Fitting an antibody to a Flavobacteriaceae four helix bundle protein

This site poses two chemical problems at once: covering aromatic and aliphatic side chains on the helices, and satisfying a neighbouring loop that offers a glutamate and polar backbone. The target is a four helix bundle protein from Flavobacteriaceae, and the binder is an antibody Fv.

Target sequence: MSLVTDIYKEVKIFPSDELYALTSQIKRSATSIPSNIAEGYGREGTKDYLRFLNIALSSLFELQTQIEIAHNLKFLKEENFNKLYENTREIERMFTSFIKKINV

Starting Fv: VH: EVQLVQSGAEVKKPGSSVKVSCKASGGTFLFSPFSWVRQAPGQGLEWMGVILPIIGAKDYAQKFQGRVTITADESTSTAYMELSSLRSEDTAVYYCARGDPSKDVRGLAYWGQGTLVTVSS VL: NFMLTQPHSVSESPGKTVTISCTRSSGSIGSNFVQWYQQRPGSAPTTVIYRNTNRPSGVPDRFSGSIDSSSNSASLTISGLKTEDEADYYCQSSESGSKITVFGGGTKLTVL

This is the structural model for those sequences.
């Protein structure tokens, strides 16, 4: 869960009053990823697991968009944005590859 | 080609701790659940707990709550089980087992060779 | 929070058929998949049935699994018994909505 922890550390330094909505959306998207993976494991069948993995992937895409917005608004330094975004891309590639393997 | 190789046998004194490793090869480490199961001499299989490496989520059997810690290290593709406050009745073979979500999400599809832990004074 | 109960031992002659039961104490046996494992002395368990009825590659088709809702049990049936089938057999199932997994107490199969 290093991605979720890193996200919480980075949004902690955002200006709180102007970014309340964006910070809240970022936190929700970030926590939705592990929550859906855990839900899928608790369901049993591969079909339910796949459904929750796809929900987690959708939340990852939301997160990518939201951290890009934060970067465009200058709330994230270039180095920090690049690290976070590349981490999300690595996780995206792992998800996509794994979903493709078990969906076949 | 999915393989689980566990660390070697250990002899421990009561009150100490043991940490058993389980190196995985083949398959996808992050998306595979890893379980730990022990078997005392002449006894049946006893489930200890599980970790989901991709999220770090874990759960333990009630009997071991507070004494067991299960972890996973993606960089080395290794799962770990640590059992503390050892007693003689903890003498057992400790197995790691790996799920295969493509076939059975909750099953223990692949097993390590086992690690004998002997607790004696 | 359920138990899986198996007979302590069963025995039968080579060539015959044996059935090992696995009865669930609470909740429906059909709510969660049942797996069966074979363990020979000195060896790690191996899967012989997964998802109630499926055989992994390499497991002979004389091994079969079934579910009986009326008795709330799963069964492992081994036909055409061979001496190499002599082993301990465990059933396993899970609790819905949690990460908890349960093993049956195990059954020693003796082939006389």
């Amino acid at each position: 869960m290093s991605l979720v922890t890193d996200i919480y550390k980075e949004v902690k330094i955002f200006p709180s009053d102007e970014l309340y909505a964006l910070t809240s959306q970022i936190k929700r998207s970030a926590t939705s990823i592990p929550s859906n993976i855990a839900e899928g494991y608790g369901r049993e069948g591969t079909k339910d697991y796949l459904r929750f993995l796809n929900i987690a992937l959708s939340s990852l895409f939301e997160l990518q968009t939201q951290i890009e917005i934060a970067h465009n608004l200058k709330f994230l330094k270039e180095e920090n944005f690049n690290k976070l975004y590349e981490n999300t891309r690595e996780i995206e590639r792992m998800f996509t590859s794994f979903i493709k393997k078990i969906n076949v | 080609e999915v393989q689980l190789v566990q660390s070697g046998a250990e002899v421990k004194k009561p009150g100490s701790s043991v940490k058993v490793s389980c190196k995985a090869s083949g398959g996808t480490f992050l998306f595979s659940p890893f379980s730990w199961v022990r078997q005392a001499p002449g006894q049946g299989l006893e489930w200890m707990g599980v970790i989901l490496p991709i999220i770090g989520a874990k759960d333990y059997a009630q009997k071991f709550q507070g004494r067991v810690t299960i972890t996973a290290d993606e960089s080395t593709s290794t799962a770990y089980m640590e059992l503390s406050s050892l007693r003689s009745e903890d003498t057992a073979v400790y197995y790691c087992a790996r799920g295969d979500p493509s076939k059975d999400v909750r099953g223990l599809a692949y097993w390590g060779q086992g690690t004998l832990v002997t607790v004696s004074s | 929070n359920f138990m899986l109960t198996q007979p302590h031992s069963v025995s039968e002659s080579p060539g015959k058929t044996v059935t090992i039961s696995c009865t669930r104490s609470s909740g429906s046996i059909g709510s969660n998949f049942v797996q069966w494992y074979q363990q020979r002395p000195g060896s790690a368990p191996t899967t012989v049935i997964y998802r109630n009825t499926n055989r992994p590659s390499g497991v002979p088709d004389r091994f079969s699994g079934s579910i009986d809702s009326s008795s709330n049990s799963a069964s492992l049936t081994i036909s055409g018994l061979k001496t190499e089938d002599e082993a301990d057999y465990y059933c396993q199932s899970s609790e819905s909505g949690s990460k908890i997994t349960v093993f049956g107490g195990g059954t020693k199969l003796t082939v006389l």

All structures and binding effects here are computed, not measured. Antibody residues are marked HC (heavy chain) or LC (light chain), and unmarked residues belong to the target. Numbering runs sequentially along each chain. Each mutant is made from the best design so far, the incumbent.

We begin with HC p.Ile54Trp/p.Ile55Trp/p.Arg106Trp. The two CDR-H2 isoleucines cover Met1, Pro34, Ile37 and Ala38, while the CDR-H3 arginine lies against Tyr41 and hydrogen-bonds to its backbone. Against the incumbent, this mutant loses on predicted affinity. It cannot be placed reliably, so crowding by three indoles is only a guess.

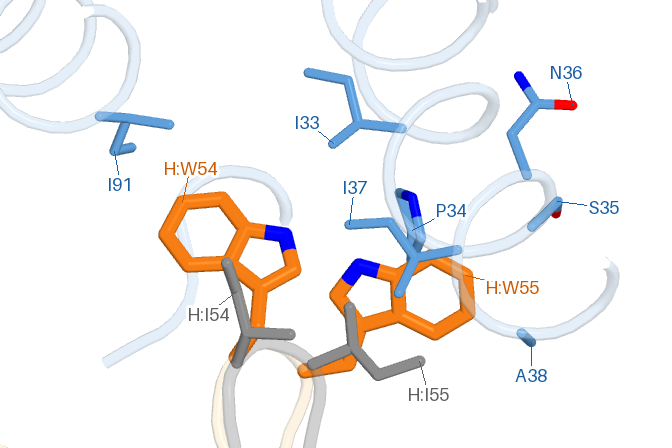
HC p.Ile54Trp/p.Ile55Trp near Pro34, Ile37 and Ala38, with old side chains gray, new ones orange and target residues blue. Throughout, dashed lines are the polar contacts of just the one model drawn; a bond that most other predictions lack is treated as absent in the text.

HC p.Phe31Leu/p.Val105Thr changes a CDR-H1 ring resting on Met94, Phe95 and Phe98, and a CDR-H3 valine touching Tyr41 and Tyr49. The interface is expected to become neither stronger nor weaker. Leucine keeps the same partners, and threonine adds hydrogen bonds to the backbone of Tyr41 and Glu44, perhaps only repaying its desolvation.

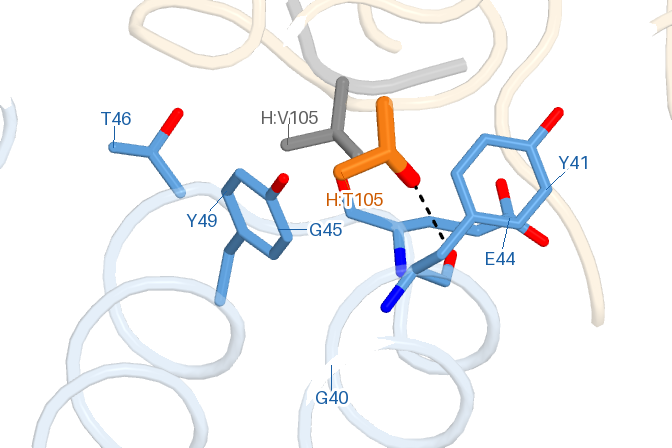
HC p.Val105Thr with Tyr41, Glu44 and Tyr49.

HC p.Ser102Met/p.Val105Asn replaces that valine again, along with a CDR-H3 serine touching Ile102. Modelled recognition equals the incumbent's. Methionine additionally reaches Lys101 and asparagine keeps both tyrosines, with no apparent net benefit.

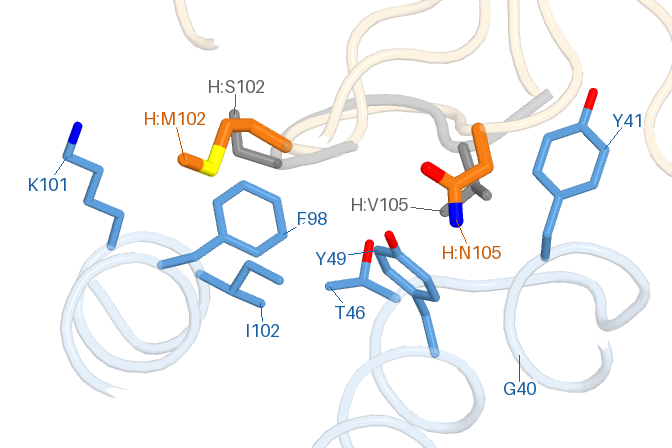
HC p.Ser102Met/p.Val105Asn with Tyr41, Tyr49, Lys101 and Ile102.

HC p.Phe31Val/p.Leu52Asp shrinks the residue on Met94, Phe95 and Phe98 and puts a charge where a CDR-H2 leucine meets Tyr41. This mutant loses on computed affinity. No dependable pose emerges, though either edit could plausibly cost hydrophobic burial.

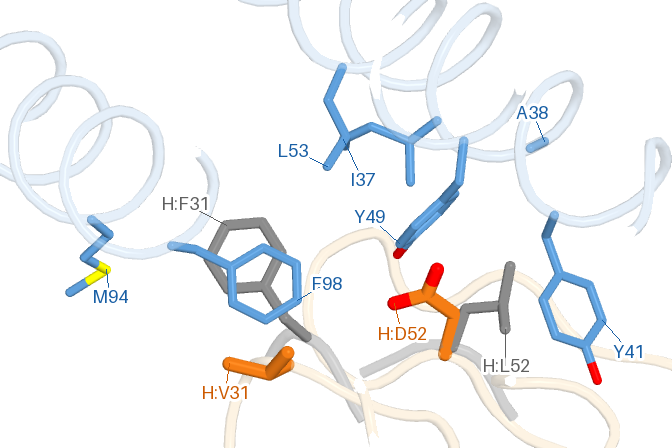
HC p.Phe31Val/p.Leu52Asp laid onto the earlier pose, near Tyr41, Met94 and Phe98.

HC p.Pro33Gly removes a CDR-H1 proline that sits against Tyr41. The interface is predicted to become far stronger, and this is the new incumbent. Glycine hardly reaches Tyr41, but HC Phe31 gains Leu53 and a backbone hydrogen bond to Tyr49, while HC Val105 pairs backbones with Glu44. Removing proline probably lets the loops settle differently.

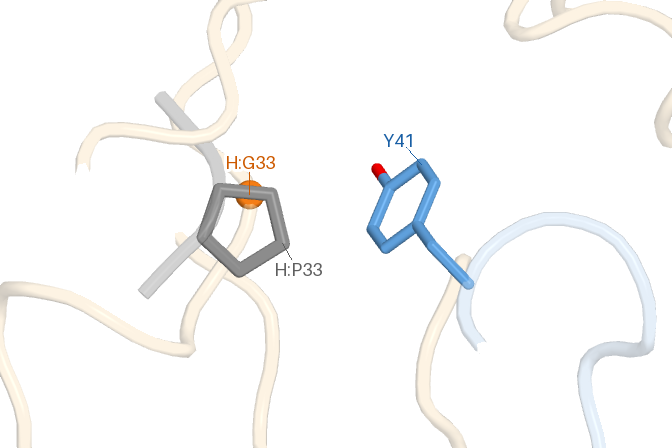
HC p.Pro33Gly beside Tyr41.

HC p.Thr28Asp/LC p.Ser94Tyr alters a CDR-H1 threonine on Phe98 and a CDR-L3 serine that only grazes Glu44. Predicted recognition improves, and both edits are kept. Aspartate stays on Phe98, tyrosine rests against Glu44, and HC Val105 picks up Gly45. The ring may fill a gap, although the two contributions cannot be separated.

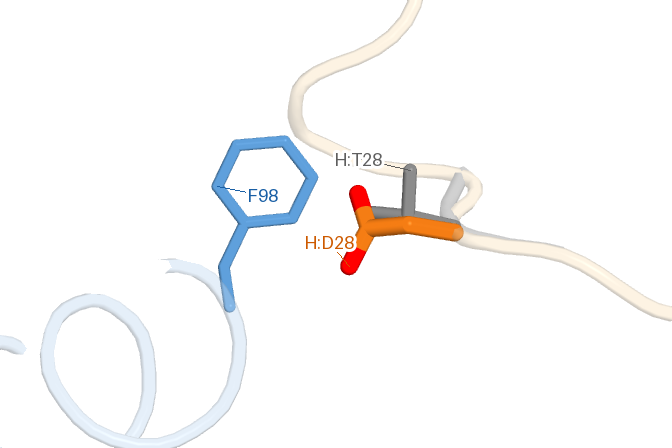
HC p.Thr28Asp beside Phe98.

HC p.Asp28Ile/p.Ser102Leu replaces that aspartate on Phe98 and the serine on Ile102, whose backbone now bonds to Thr46. Against the incumbent, the mutant loses heavily on predicted affinity. Isoleucine adds Lys101 and leucine adds Phe98, but the Thr46 bond disappears and HC Arg106 releases Gly42. Extra hydrophobic contact seems to come at the expense of CDR-H3's seating.

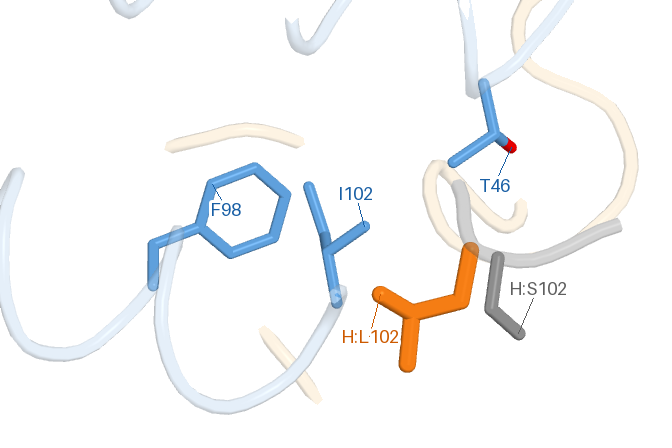
HC p.Ser102Leu with Thr46, Phe98 and Ile102.

HC p.Pro101Ile/LC p.Tyr94His changes the tyrosine on Glu44 and a CDR-H3 proline that contacts Tyr49 and Phe98 and bonds through its backbone to Thr46. The modelled interface becomes weaker. Isoleucine adds Ile102, but HC Ser102 loses both Thr46 and Ile102, and histidine scarcely meets Glu44. Either edit could be responsible.

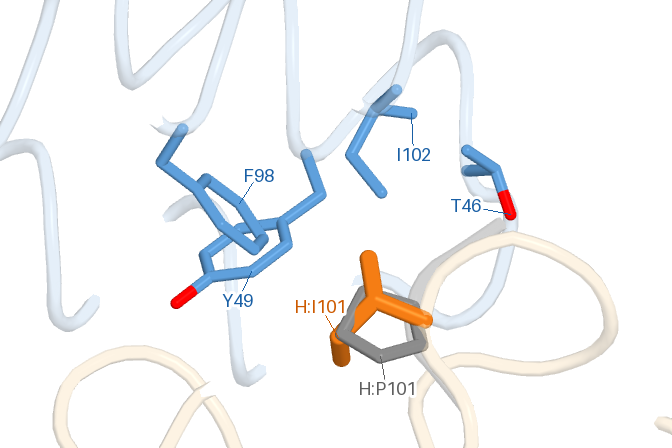
HC p.Pro101Ile with Thr46, Tyr49, Phe98 and Ile102.

HC p.Gly56Asp/LC p.Gly97Ser replaces glycines in CDR-H2 and CDR-L3, neither in steady contact with the target. Computed recognition improves, and both edits carry forward. Neither new residue makes steady contact either, so the effect is presumably indirect. HC Arg106 shifts its hydrogen bond from the Gly42 backbone to that of Tyr41, and LC Tyr94 takes over at Gly42, although HC Asp104 approaches the like-charged Glu44.

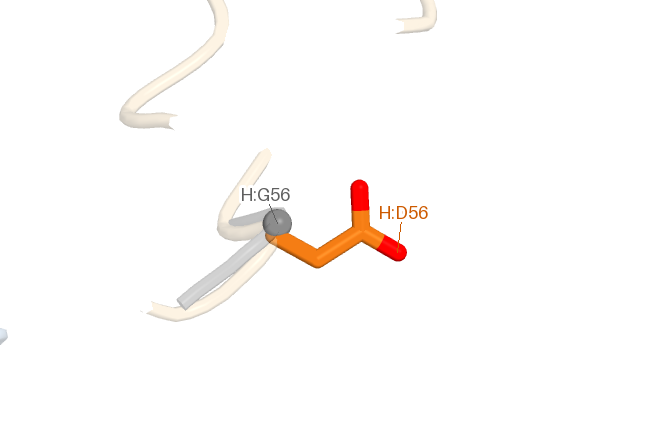
HC p.Gly56Asp, with no target residue near enough to draw.

LC p.Phe33Tyr adds a hydroxyl to a CDR-L1 residue that lies against Glu44 and bonds to it through the backbone. This mutant ties on predicted affinity. The contacts are unchanged, suggesting that the hydroxyl finds little to do.

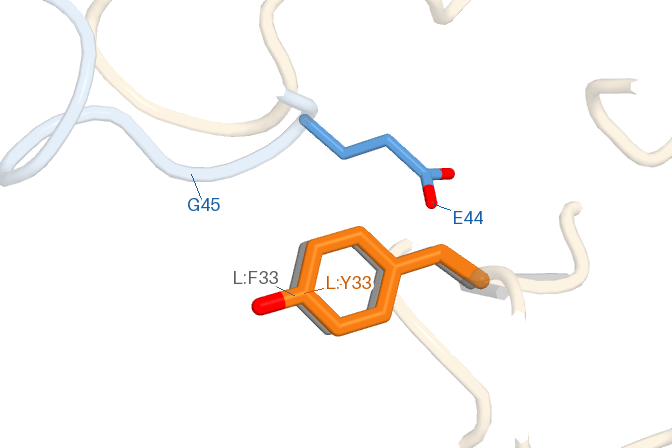
LC p.Phe33Tyr with Glu44 and Gly45.

HC p.Gly33Asn/LC p.Ser31Met enlarges two residues that merely brush Tyr41 and Glu44, respectively. The interface is expected to become far weaker. Methionine remains peripheral. Asparagine reaches Tyr41, but HC Phe31 loses Leu53 and its Tyr49 bond, and HC Asp28 leaves Phe98. This reversal of earlier CDR-H1 gains makes asparagine the likelier cause.

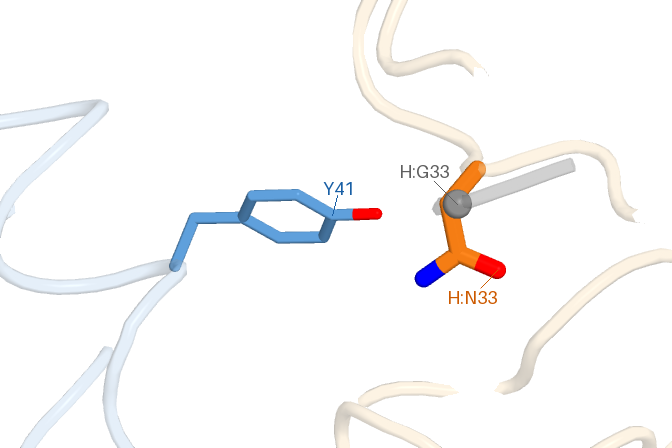
HC p.Gly33Asn beside Tyr41.

HC p.Ile55Pro/p.Ser102Gly changes the isoleucine over Pro34, Ile37 and Ala38 and the serine at Thr46 and Ile102. Predicted recognition is poorer than the incumbent's. Proline misses Ala38, glycine nearly abandons both partners, and HC Val105 loses its backbone bond to Glu44. Small gains at Tyr41 and Gly42 apparently cannot compensate.

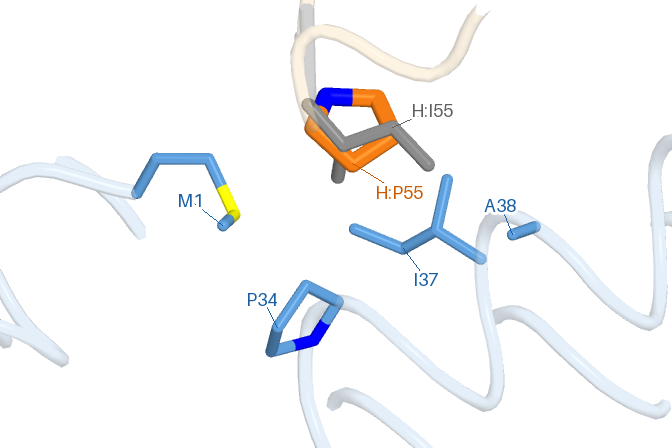
HC p.Ile55Pro with Met1, Pro34, Ile37 and Ala38.

HC p.Asp28Glu/LC p.Tyr94Phe lengthens the acid on Phe98 and removes the hydroxyl from the tyrosine bonded to the Gly42 backbone. The mutant ties on computed affinity. Glutamate forms a salt bridge with Lys101, while phenylalanine keeps Glu44 but forfeits the hydrogen bond. Gain and loss may cancel.

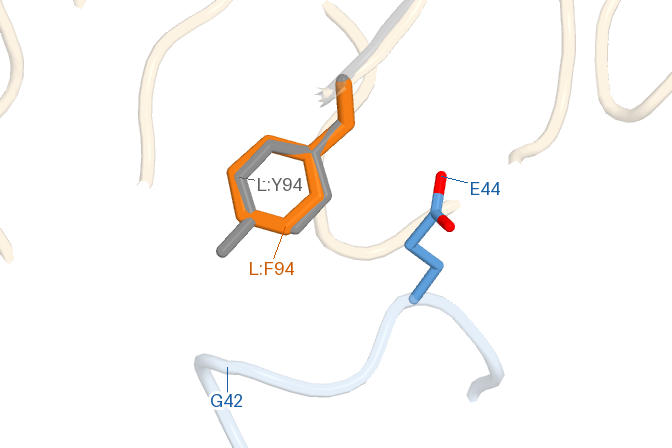
LC p.Tyr94Phe with Gly42 and Glu44.

HC p.Ser32Val/HC p.Gly33Phe/LC p.Phe33Tyr changes a serine without steady contacts, the glycine skimming Tyr41 and the ring on Glu44. The interface is predicted to become stronger, and all three edits are kept. Valine meets Phe98, phenylalanine spans Tyr41 and Tyr49, and tyrosine adds Gly45. HC Asp28 now pairs with Lys101, and HC Ala57 and HC Asp59 engage Tyr41, while CDR-H3 cedes some contacts. Since the LC edit tied alone, the HC pair probably matters more, perhaps by extending the hydrophobic surface.

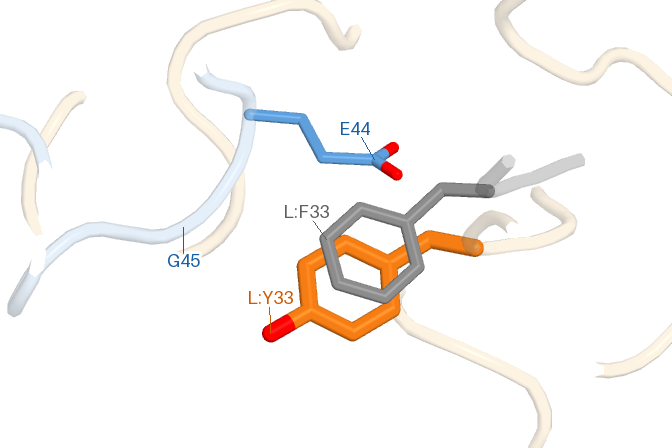
LC p.Phe33Tyr in this mutant, with Glu44 and Gly45.

HC p.Asp28Leu/HC p.Pro101Leu/LC p.Tyr94Met replaces the acid paired with Lys101, the proline on Phe98 and Ile102, and the tyrosine at Gly42 and Glu44. Modelled recognition is far poorer. All three new residues touch the target, but the salt bridge, the Gly42 hydrogen bond and the HC Val105 backbone bond to Glu44 vanish. Nonpolar packing seems a poor substitute, even with new bonds from HC Asp104 to Thr46.

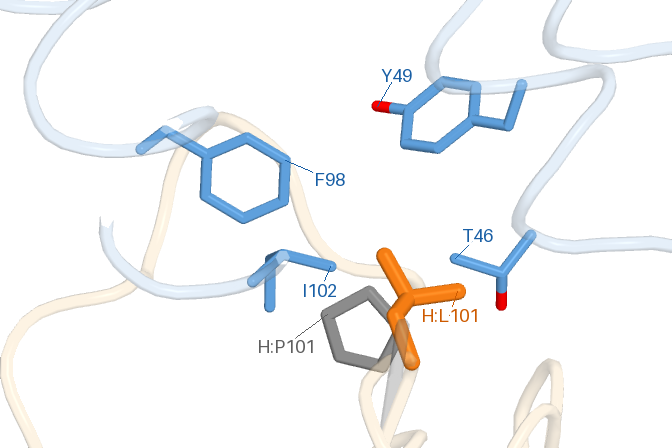
HC p.Pro101Leu with Thr46, Tyr49, Phe98 and Ile102.

HC p.Arg106Thr shortens the residue that lies against Tyr41 and Glu44 and bonds to the Tyr41 backbone. Against the incumbent, it loses heavily on predicted affinity. Threonine retains only Glu44. As a single edit, this argues strongly that arginine's reach and hydrogen bonding matter at Tyr41.

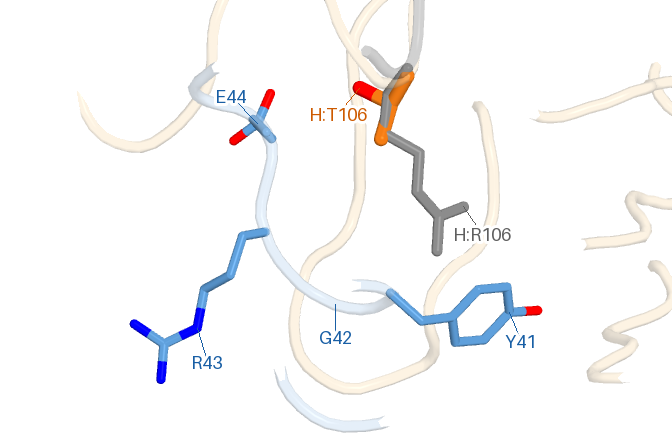
HC p.Arg106Thr with Tyr41, Gly42, Arg43 and Glu44.

HC p.Ala57Asn/p.Ser102Glu changes the CDR-H2 alanine on Tyr41 and the serine on Ile102. The computed interface becomes neither stronger nor weaker. Both replacements keep their partners and HC Leu52 adds Tyr49, so these positions seem to have room for larger polar groups.

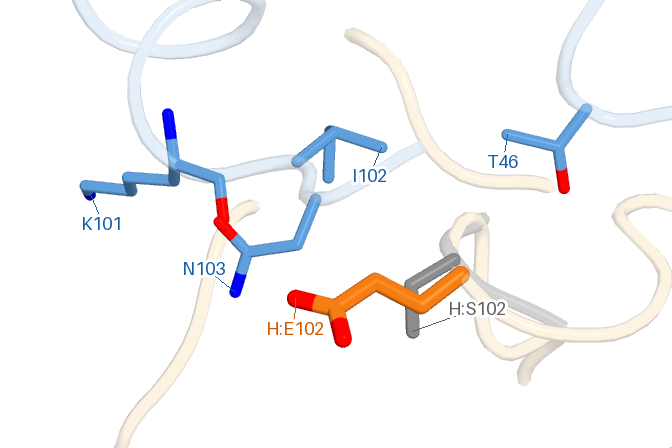
HC p.Ser102Glu with Thr46, Lys101 and Ile102.

The best design overall carries HC p.Thr28Asp/p.Ser32Val/p.Pro33Phe/p.Gly56Asp and LC p.Phe33Tyr/p.Ser94Tyr/p.Gly97Ser. It is predicted to bind far better than the starting Fv, and its interface is modelled with confidence.

Final Fv: VH: EVQLVQSGAEVKKPGSSVKVSCKASGGDFLFVFFSWVRQAPGQGLEWMGVILPIIDAKDYAQKFQGRVTITADESTSTAYMELSSLRSEDTAVYYCARGDPSKDVRGLAYWGQGTLVTVSS VL: NFMLTQPHSVSESPGKTVTISCTRSSGSIGSNYVQWYQQRPGSAPTTVIYRNTNRPSGVPDRFSGSIDSSSNSASLTISGLKTEDEADYYCQSYESSSKITVFGGGTKLTVL

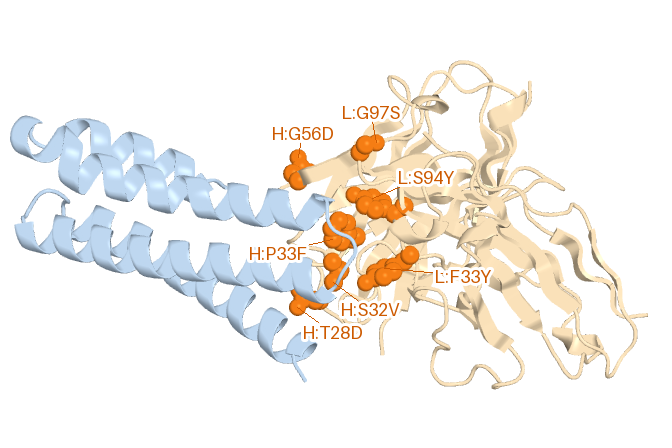
The final complex, target pale blue and antibody pale orange, with side chains that differ from the start as orange spheres.

On the helices, the predictions favor a hydrophobic cover. HC Phe31 lies across Leu53, Met94, Phe95 and Phe98, helped by HC Leu30 and HC Val32, while HC Ile54 and HC Ile55 cover the patch around Ile37 and HC Leu52 meets Tyr41. HC position 33 follows no simple size rule: glycine is much preferred to proline, phenylalanine suits it alongside HC Val32, and the asparagine mutant fares badly. Beside this cover, an acid at HC position 28 can pair with Lys101.

Along the stretch from Tyr41 to Thr46, the predictions favor well-placed hydrogen bonds. These come from HC Arg106 to the Tyr41 backbone, from LC Tyr94 to the Gly42 backbone, and from the backbones of HC Val105 and HC Pro101 to Glu44 and Thr46. LC Asn32 and an aromatic residue at LC position 33 also hold Glu44.

The clearest thing to avoid is trading HC Arg106 for a short side chain. With less certainty, because the edits came in groups, the predictions also disfavor loading the interface with tryptophans, trimming or charging its hydrophobic center, and putting larger aliphatic residues at HC positions 28 and 101. Added packing appears worthwhile only when most of the surrounding polar network survives.